# Reading a minibinder's interface with a DnaD domain-containing protein

The surface covered by the binder combined a helical face with neighbouring strands, mixing hydrophobic side chains with polar and charged ones. It belonged to a DnaD domain-containing protein from the Terrabacteria group, possibly a single domain of it.

Target sequence: MLEKLYNMGCLDYQKLIRIFSSKLGLSLNASFILMAILDNYRLNPNINSSNLASYTGKSKSEVEESIVELLNLDYIQIQLVMKNGKSTESYRLSPFFIKCERLLSEIRNEEEENDIKAINSVLEENLKRALARQELEQISDWLSDGKTKEEILEAVDVVKKTKNAFRMASVNKELYSSQKTSQSKGNDMISSVFAQMVKN

Starting minibinder, 76 residues: SGMIERMLEANKGNPEFKKLLYKYMVTKKKYEKTGDQKDLEAMEKDKAGMNRHIDELPVSGKRKAEFKQALDDLLQ

A model of the two together, with the target as the first chain:
């Protein structure tokens, strides 16, 4: 997932933080310190408040307050690392990646819900009734099979203009009568965000 | 000393204990500079949380008391 991409050096986490800034609920200082941790962690997993203060030009106190915020909001965890009988503290970054994965999933679900609502509205107008449960499931099946909202609405328009009675079965037949290769795509927003997160 | 190290070792697999310890130490530095009563209250809450985690450890009641004293010594 995102953590695997990060560990491979393939994740643009700075862009991820910028895109989700309003949804992350972090102060500017905490976001800056989180990025500084992410910038350095792969090369120095033992990064700490003193290292971060040196790298950022902030006081140790300012860094520590940002770390407390990140801990309280569950973006990072502190763990104890034993080395030569000494304990040192290091960060676990998994909570950040888990939250980002949730945010991406929420965006996908919102886009899918909006698509279902738009398609449902047009179908109800043409059927002159509410959709049955099975008909709502049919919309979901089309989207899962890789049909876009635009393709479905185009098929609706074709059926509306060419048939005496508007029926769900006619729309389904129109969607699958094309020689176009259906391509399974996520929602366009999700695909765009994910592509931006992967470094070249 | 040695009991502090044993107490820390017993809790090393508990990220919540380490979070509370870190928060306590950061807030203590702040309280020492400001004297703000809210900082003292936050420290007391975090210490109470650490004592609860010690009570949850699979050790004897005598050892729990030793760990709580070690925590007091560490936090001074």
């Amino acid at each position: 997932m995102l953590e695997k991409l990060y560990n491979m050096g393939c994740l643009d986490y700075q862009k991820l933080i910028r895109i989700f800034s309003s949804k992350l609920g972090l102060s500017l200082n905490a976001s800056f310190i989180l990025m500084a941790i992410l910038d350095n962690y792969r090369l120095n997993p033992n990064i700490n408040s003193s290292n971060l203060a040196s790298y950022t030009g902030k006081s140790k106190s300012e860094v520590e307050e940002s770390i407390v915020e990140l801990l309280n909001l569950d973006y990072i965890q502190i763990q104890l690392v034993m080395k030569n009988g000494k304990s040192t503290e290091s960060y676990r970054l998994s909570p950040f990646f888990i939250k980002c994965e949730r945010l991406l999933s929420e965006i996908r679900n919102e886009e899918e819900e909006n698509d279902i609502k738009a398609i449902n509205s047009v179908l109800e107008e043409n059927l002159k009734r509410a959709l049955a449960r099975q008909e709502l499931e049919q919309i979901s099946d089309w989207l899962s099979d890789g049909k876009t909202k635009e393709e479905i609405l185009e098929a609706v328009d074709v059926v509306k203009k060419t048939k005496n009675a508007f029926r769900m079965a006619s729309v389904n037949k129109e969607l699958y009568s094309s020689q176009k290769t259906s391509q399974s795509k996520g929602n366009d927003m999700i695909s765009s965000v994910f592509a931006q997160m992967v470094k070249n | 000393s040695g009991m502090i190290e044993r107490m820390l070792e017993a809790n090393k697999g508990n990220p919540e204990f380490k979070k509370l310890l870190y928060k306590y130490m950061v807030t203590k530095k702040k309280y020492e500079k400001t004297g703000d009563q809210k900082d003292l209250e936050a420290m007391e809450k975090d210490k109470a949380g650490m004592n609860r985690h010690i009570d949850e450890l699979p050790v004897s009641g005598k050892r729990k008391a030793e760990f709580k004293q070690a925590l007091d010594d560490l936090l001074q």

The binder's second helix lay across target Glu64, Ile67, Val68, Leu71 and Asn72 and reached the strand residues Gln77, Ile78 and Leu80. All structures were predicted, and every binding outcome was computed from them rather than measured. Each round edited the parent sequence, meaning the best design up to that point.

## The loop and the flanking helices

Round 1 made the edit K12Y in the binder's loop, where Lys12 had packed on target Leu80. Predicted affinity fell sharply. The variant had no reliable placement on the target, perhaps because a long, rigid ring fitted poorly where lysine could bend.

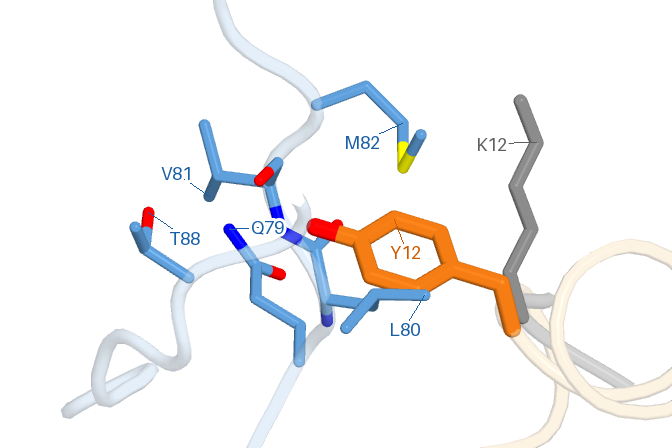
K12Y overlaid on the parent pose near target Gln79 and Leu80, with the old side chain gray, the new one orange and target residues blue. These views use one predicted model apiece and draw its polar contacts as dashes; the text counts only contacts that most of the models share.

Round 2 paired L8I with Y22A. Binder Leu8 had only grazed target Leu80, whereas Tyr22 had hydrogen-bonded to Ser49 and packed on Ile67, Val68, Leu71 and Ile78. Computed binding went far down, and no convincing complex emerged. Removing the ring from that hydrophobic patch was the likelier cause, although the edits were not separated.

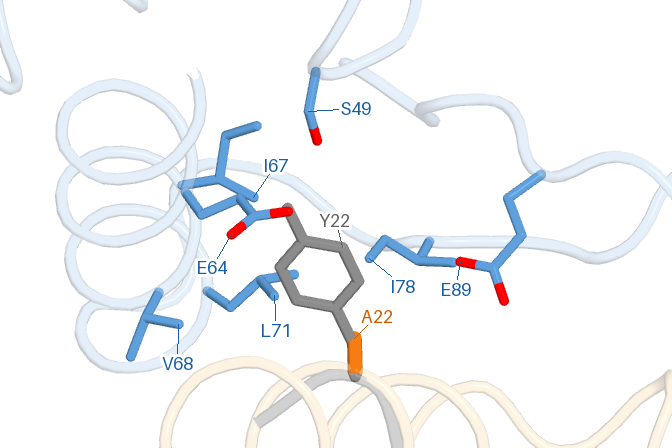
Y22A overlaid on the parent pose among target Ile67, Val68, Leu71 and Ile78.

In round 3, K19Y replaced a binder lysine that rested on target Leu71. Predicted affinity dropped steeply, leaving the binding position uncertain. Lysine's flexible carbon chain may have covered the leucine in a way tyrosine could not.

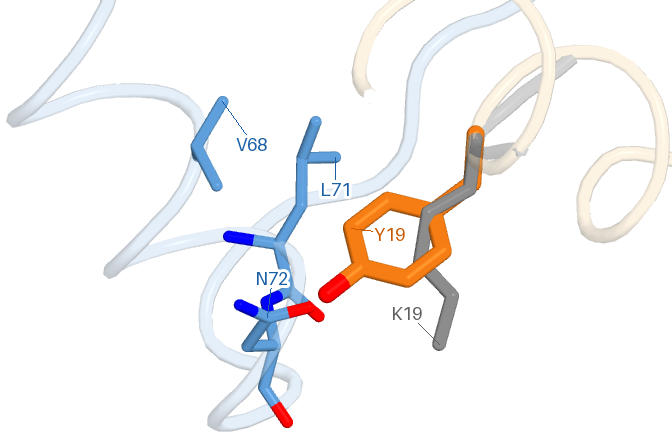
K19Y overlaid on the parent pose beside target Val68, Leu71 and Asn72.

Round 4 tested L8K, at the first-helix leucine that brushed target Leu80. Computed binding went down, again without a dependable pose. So faint a contact explained little; the charge might have disturbed the binder's own packing.

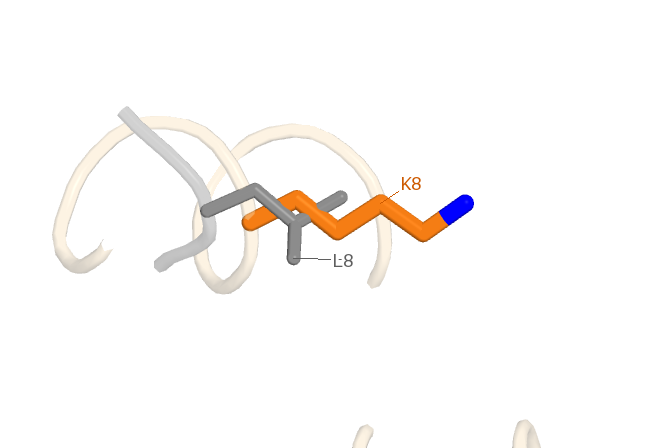
L8K, with no target residue near enough to draw.

Round 5 introduced P15N in the second helix, where binder Pro15 had packed on target Gln77. Predicted affinity rose, and the variant became the parent sequence. Asn15 kept that packing and added a hydrogen bond to Gln77, while binder Lys18 traded packing on Ile78 for a hydrogen bond to Gln79. Polar partners plausibly suited these glutamines.

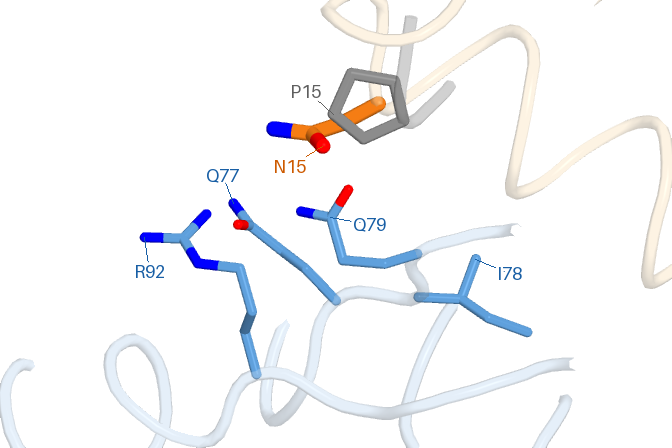
P15N beside target Gln77, Gln79 and Arg92.

Round 6 combined K19L and K23L. Binder Lys19 had touched target Leu71, and Lys23 had packed on Val68 and Asn72, hydrogen-bonding to the latter. The result was a large fall in predicted affinity, with no trustworthy pose. Leucine could neither match lysine's reach nor supply that bond, but either edit could have been responsible.

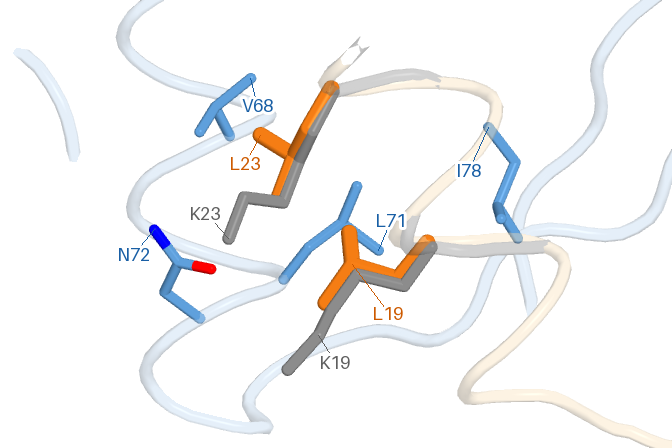
K19L and K23L overlaid on the parent pose near target Val68, Leu71 and Asn72.

## The strand around Gln79 and the second helix

Round 7 brought K12H and K18E. Binder Lys12 had by then been barely in reach of target Gln79, to which Lys18 hydrogen-bonded. Computed binding went up, and both edits were carried forward. His12 packed on Gln79, while Glu18 packed on it, kept the hydrogen bond and formed a salt bridge with target Arg92. Closer packing and complementary charge could both have helped.

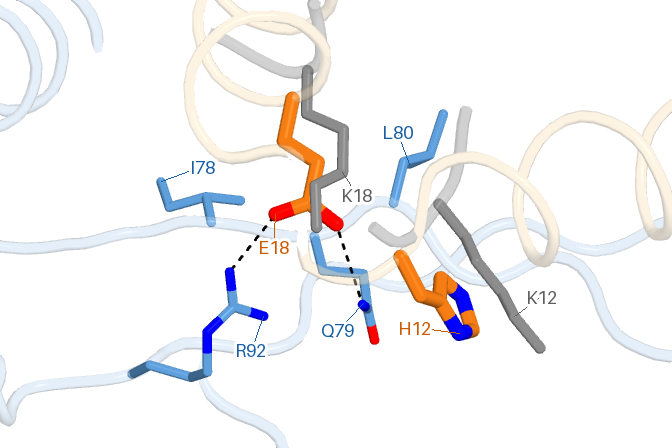
K12H and K18E near target Gln79, Leu80 and Arg92.

Round 8 applied the reversion N15P. In this parent sequence, binder Asn15 had packed on target Gln77 and hydrogen-bonded to Arg92. Predicted affinity held about level, so Asn15 stayed. Proline retained only the packing, suggesting that the hydrogen bond mattered little once His12 and Glu18 were present.

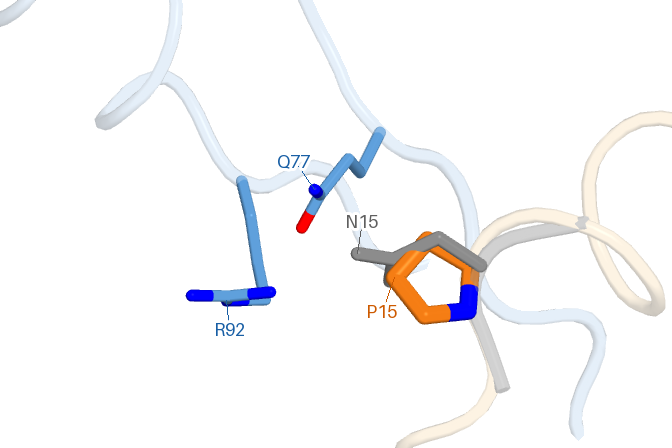
N15P beside target Gln77 and Arg92.

The edit in round 9 was K28H, at a second-helix position with no persistent target contact. Computed binding was essentially unchanged, and the edit was not kept. Histidine made no lasting contact either, consistent with a position outside the interface.

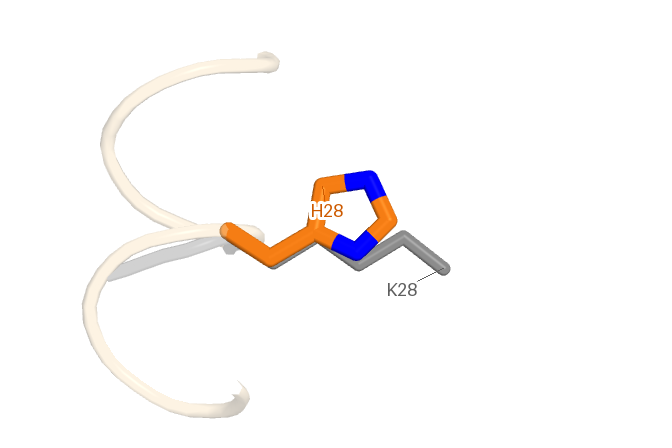
K28H, with no target residue close enough to show.

Round 10 tried V26K, where binder Val26 had packed on target Glu64 and Val68. Predicted affinity fell a long way. Lys26 still touched Glu64, but made no salt bridge and lost Val68. A compact hydrophobic contact apparently counted for more than an opposite charge nearby.

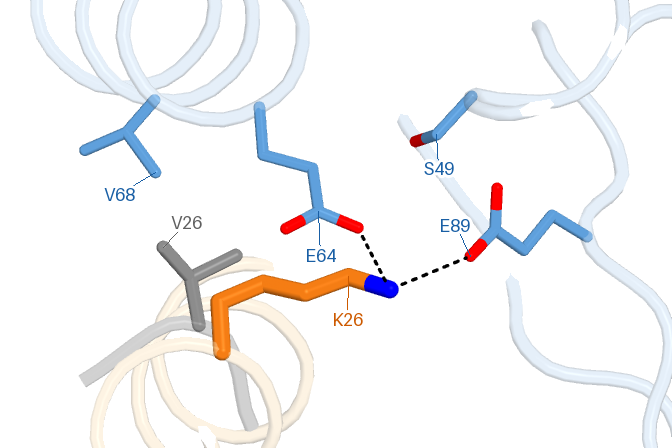
V26K near target Glu64 and Val68.

Round 11 joined E5V to Y22M. Binder Glu5 had packed on target Met82, and Tyr22 on Ile67, Val68, Leu71 and Ile78. Computed binding went down heavily, and the binder could not be placed with confidence. Flexible methionine may have been a poor substitute for a flat ring, though Val5 could also have contributed.

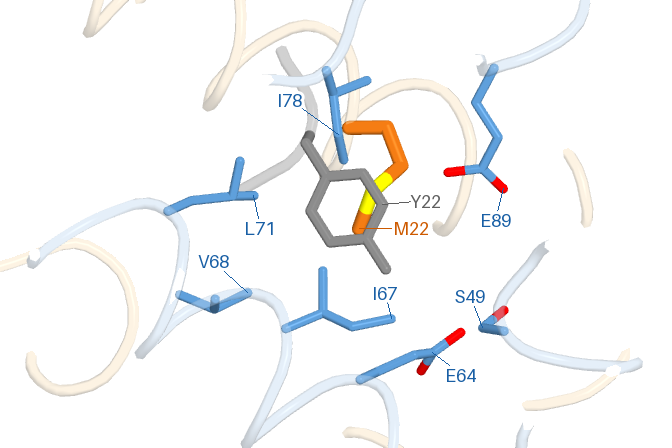
Y22M amid target Ile67, Val68, Leu71 and Ile78.

In round 12, E18R replaced the binder glutamate that engaged target Gln79 and formed the salt bridge with Arg92. Predicted affinity fell markedly. Arg18 packed on Ile78 and Gln79 and hydrogen-bonded to the Ile78 backbone. Elsewhere, binder His12 gained a hydrogen bond to Gln79 and Tyr22 reached Glu89. These gains were probably outweighed by losing the salt bridge and putting positive charge near Arg92.

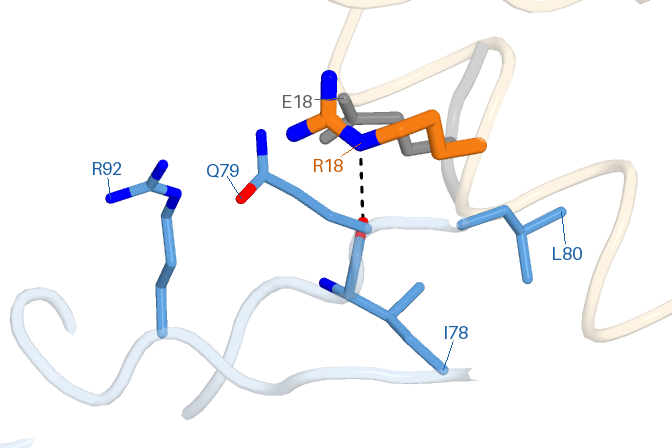
E18R near target Ile78, Gln79 and Arg92.

Round 13 made E18L, at the same partner of target Gln79 and Arg92. Computed binding went down, though less than with arginine. Leu18 packed on Ile78, Gln79 and Leu80 without polar bonds. Binder Asn15 regained its hydrogen bond to Gln77, but Leu8, His12 and Leu21 lost their respective contacts with Met82, Gln79 and Leu80. Hydrophobic packing alone seemed insufficient here.

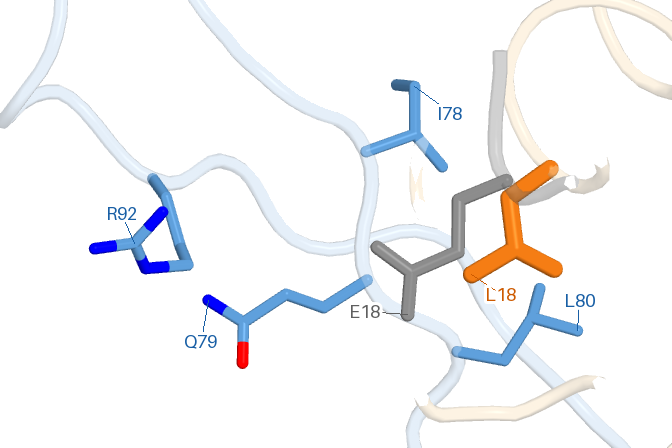
E18L beside target Ile78, Gln79, Leu80 and Arg92.

## The helical face and the strands beside it

Round 14 enlarged neighbouring binder residues through Y22W and V26I. Tyr22 had covered target Ile67, Val68, Leu71 and Ile78, and Val26 had touched Glu64 and Val68. Predicted affinity fell substantially. Trp22 added packing on Glu64 and Glu89 and a hydrogen bond to Glu89, Ile26 kept Glu64, and binder Asn15 bonded to Gln77. Both new residues lost Val68, however, hinting that their combined bulk spoiled the fit.

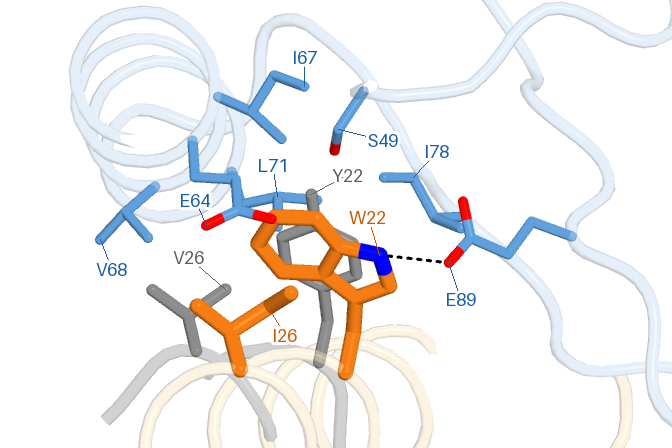
Y22W and V26I around target Glu64, Val68, Leu71 and Glu89.

Round 15 combined L8D, at a binder leucine then packing on target Met82, with Y22R, at the ring covering the hydrophobic patch. Computed binding went sharply down, and no credible pose remained. Each edit put a charge against nonpolar surface, so either could have been costly.

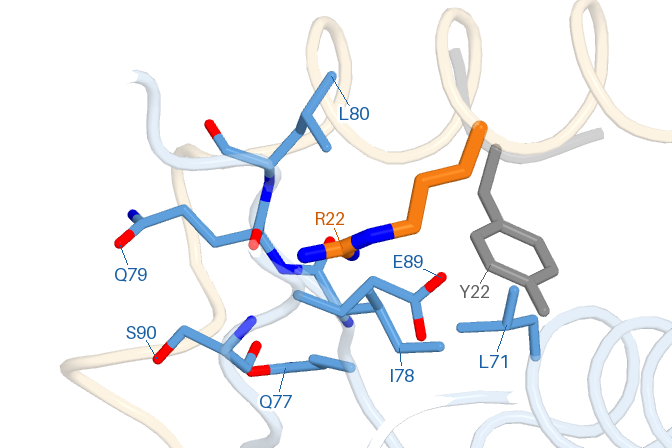
Y22R overlaid on the parent pose near target Leu71, Ile78 and Glu89.

Round 16 tested E5W and V26N. Binder Glu5 had rested on target Met82, and Val26 on Glu64 and Val68. Predicted affinity plunged, with the arrangement of the complex unresolved. Asparagine was presumably a poor partner for Val68, but crowding by tryptophan was also possible.

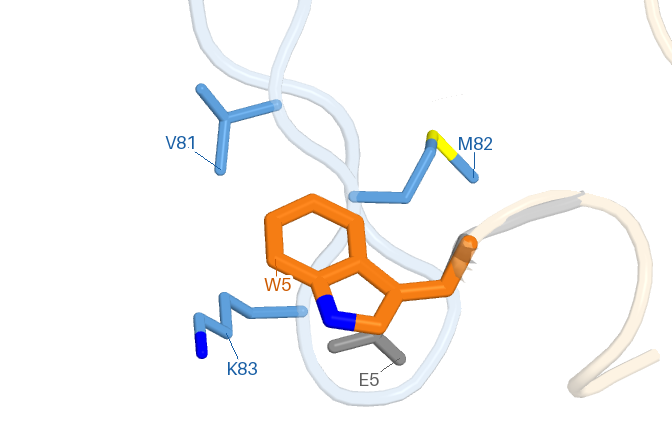
E5W overlaid on the parent pose beside target Val81, Met82 and Lys83.

Round 17 paired N15P with E18H. Binder Asn15 had contacted target Gln77 and Arg92, while Glu18 had bonded to Gln79 and Arg92. Computed binding went up, making this the parent sequence. Pro15 packed on Gln77, and His18 packed on Ile78, Gln79 and Leu80 and hydrogen-bonded to the Leu80 backbone. Binder His12 also gained a hydrogen bond to Gln79. Since N15P alone had changed little in round 8, His18 probably drove the gain, combining packing with polar bonding despite the lost salt bridge.

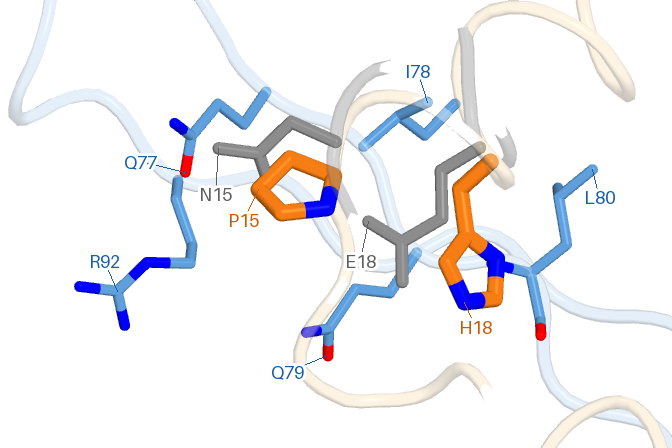
N15P and E18H along target Gln77, Ile78, Gln79 and Leu80.

Round 18 introduced L8Y and Y22R. Binder Leu8 had packed on target Val81 and Met82, while Tyr22 had bonded to Ser49 and covered the hydrophobic patch, including Leu80. Predicted affinity fell severely, with no well-defined complex. Losing the Tyr22 ring was again a plausible cause, though added bulk at position 8 could not be excluded.

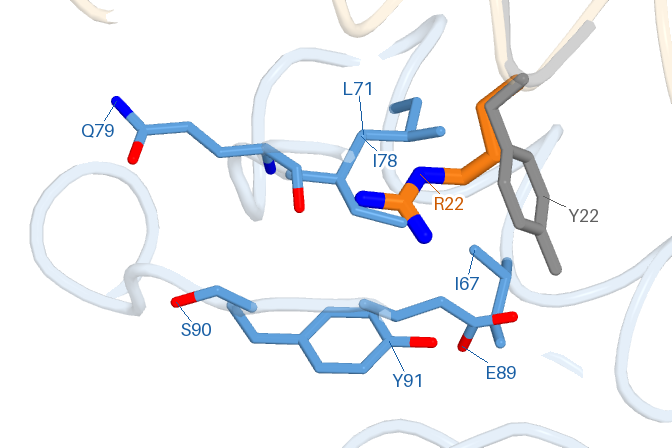
Y22R overlaid on the parent pose near target Ile67, Leu71 and Ile78.

## The interface as a whole

The best design came from round 17 and differed from the start only by K12H and K18H. Its interface was confidently modelled, and its predicted affinity was far higher.

Final sequence: SGMIERMLEANHGNPEFHKLLYKYMVTKKKYEKTGDQKDLEAMEKDKAGMNRHIDELPVSGKRKAEFKQALDDLLQ

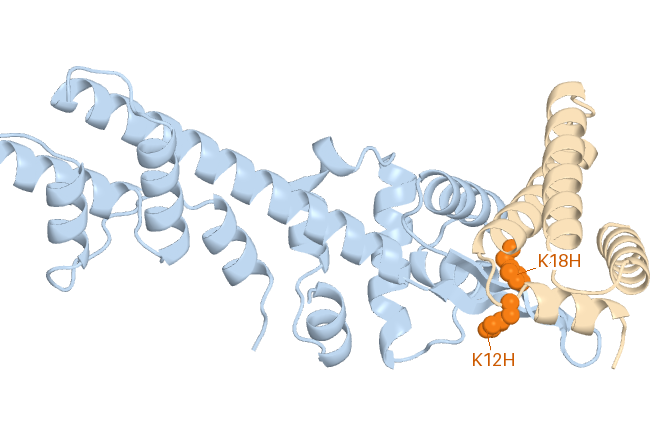
The final complex, with the target pale blue, the binder pale orange and side chains that differ from the start as orange spheres.

On the target's helical face, the predictions favored binder Tyr22 over the hydrophobic patch and compact Val26 against Val68. Every replacement of Tyr22 fared badly, although each came with another edit. They also favored keeping flexible Lys19 on Leu71 and Lys23 bonded to Asn72.

Along the target's strand, the predictions favored histidines at binder positions 12 and 18, able both to pack and to hydrogen-bond around Gln79 and Leu80. Leu8 suited Val81 and Met82, and position 15 accepted proline or asparagine against Gln77. The choices to avoid were tyrosine at 12 or 19, lysine at 8 or 26, and either arginine or leucine at 18.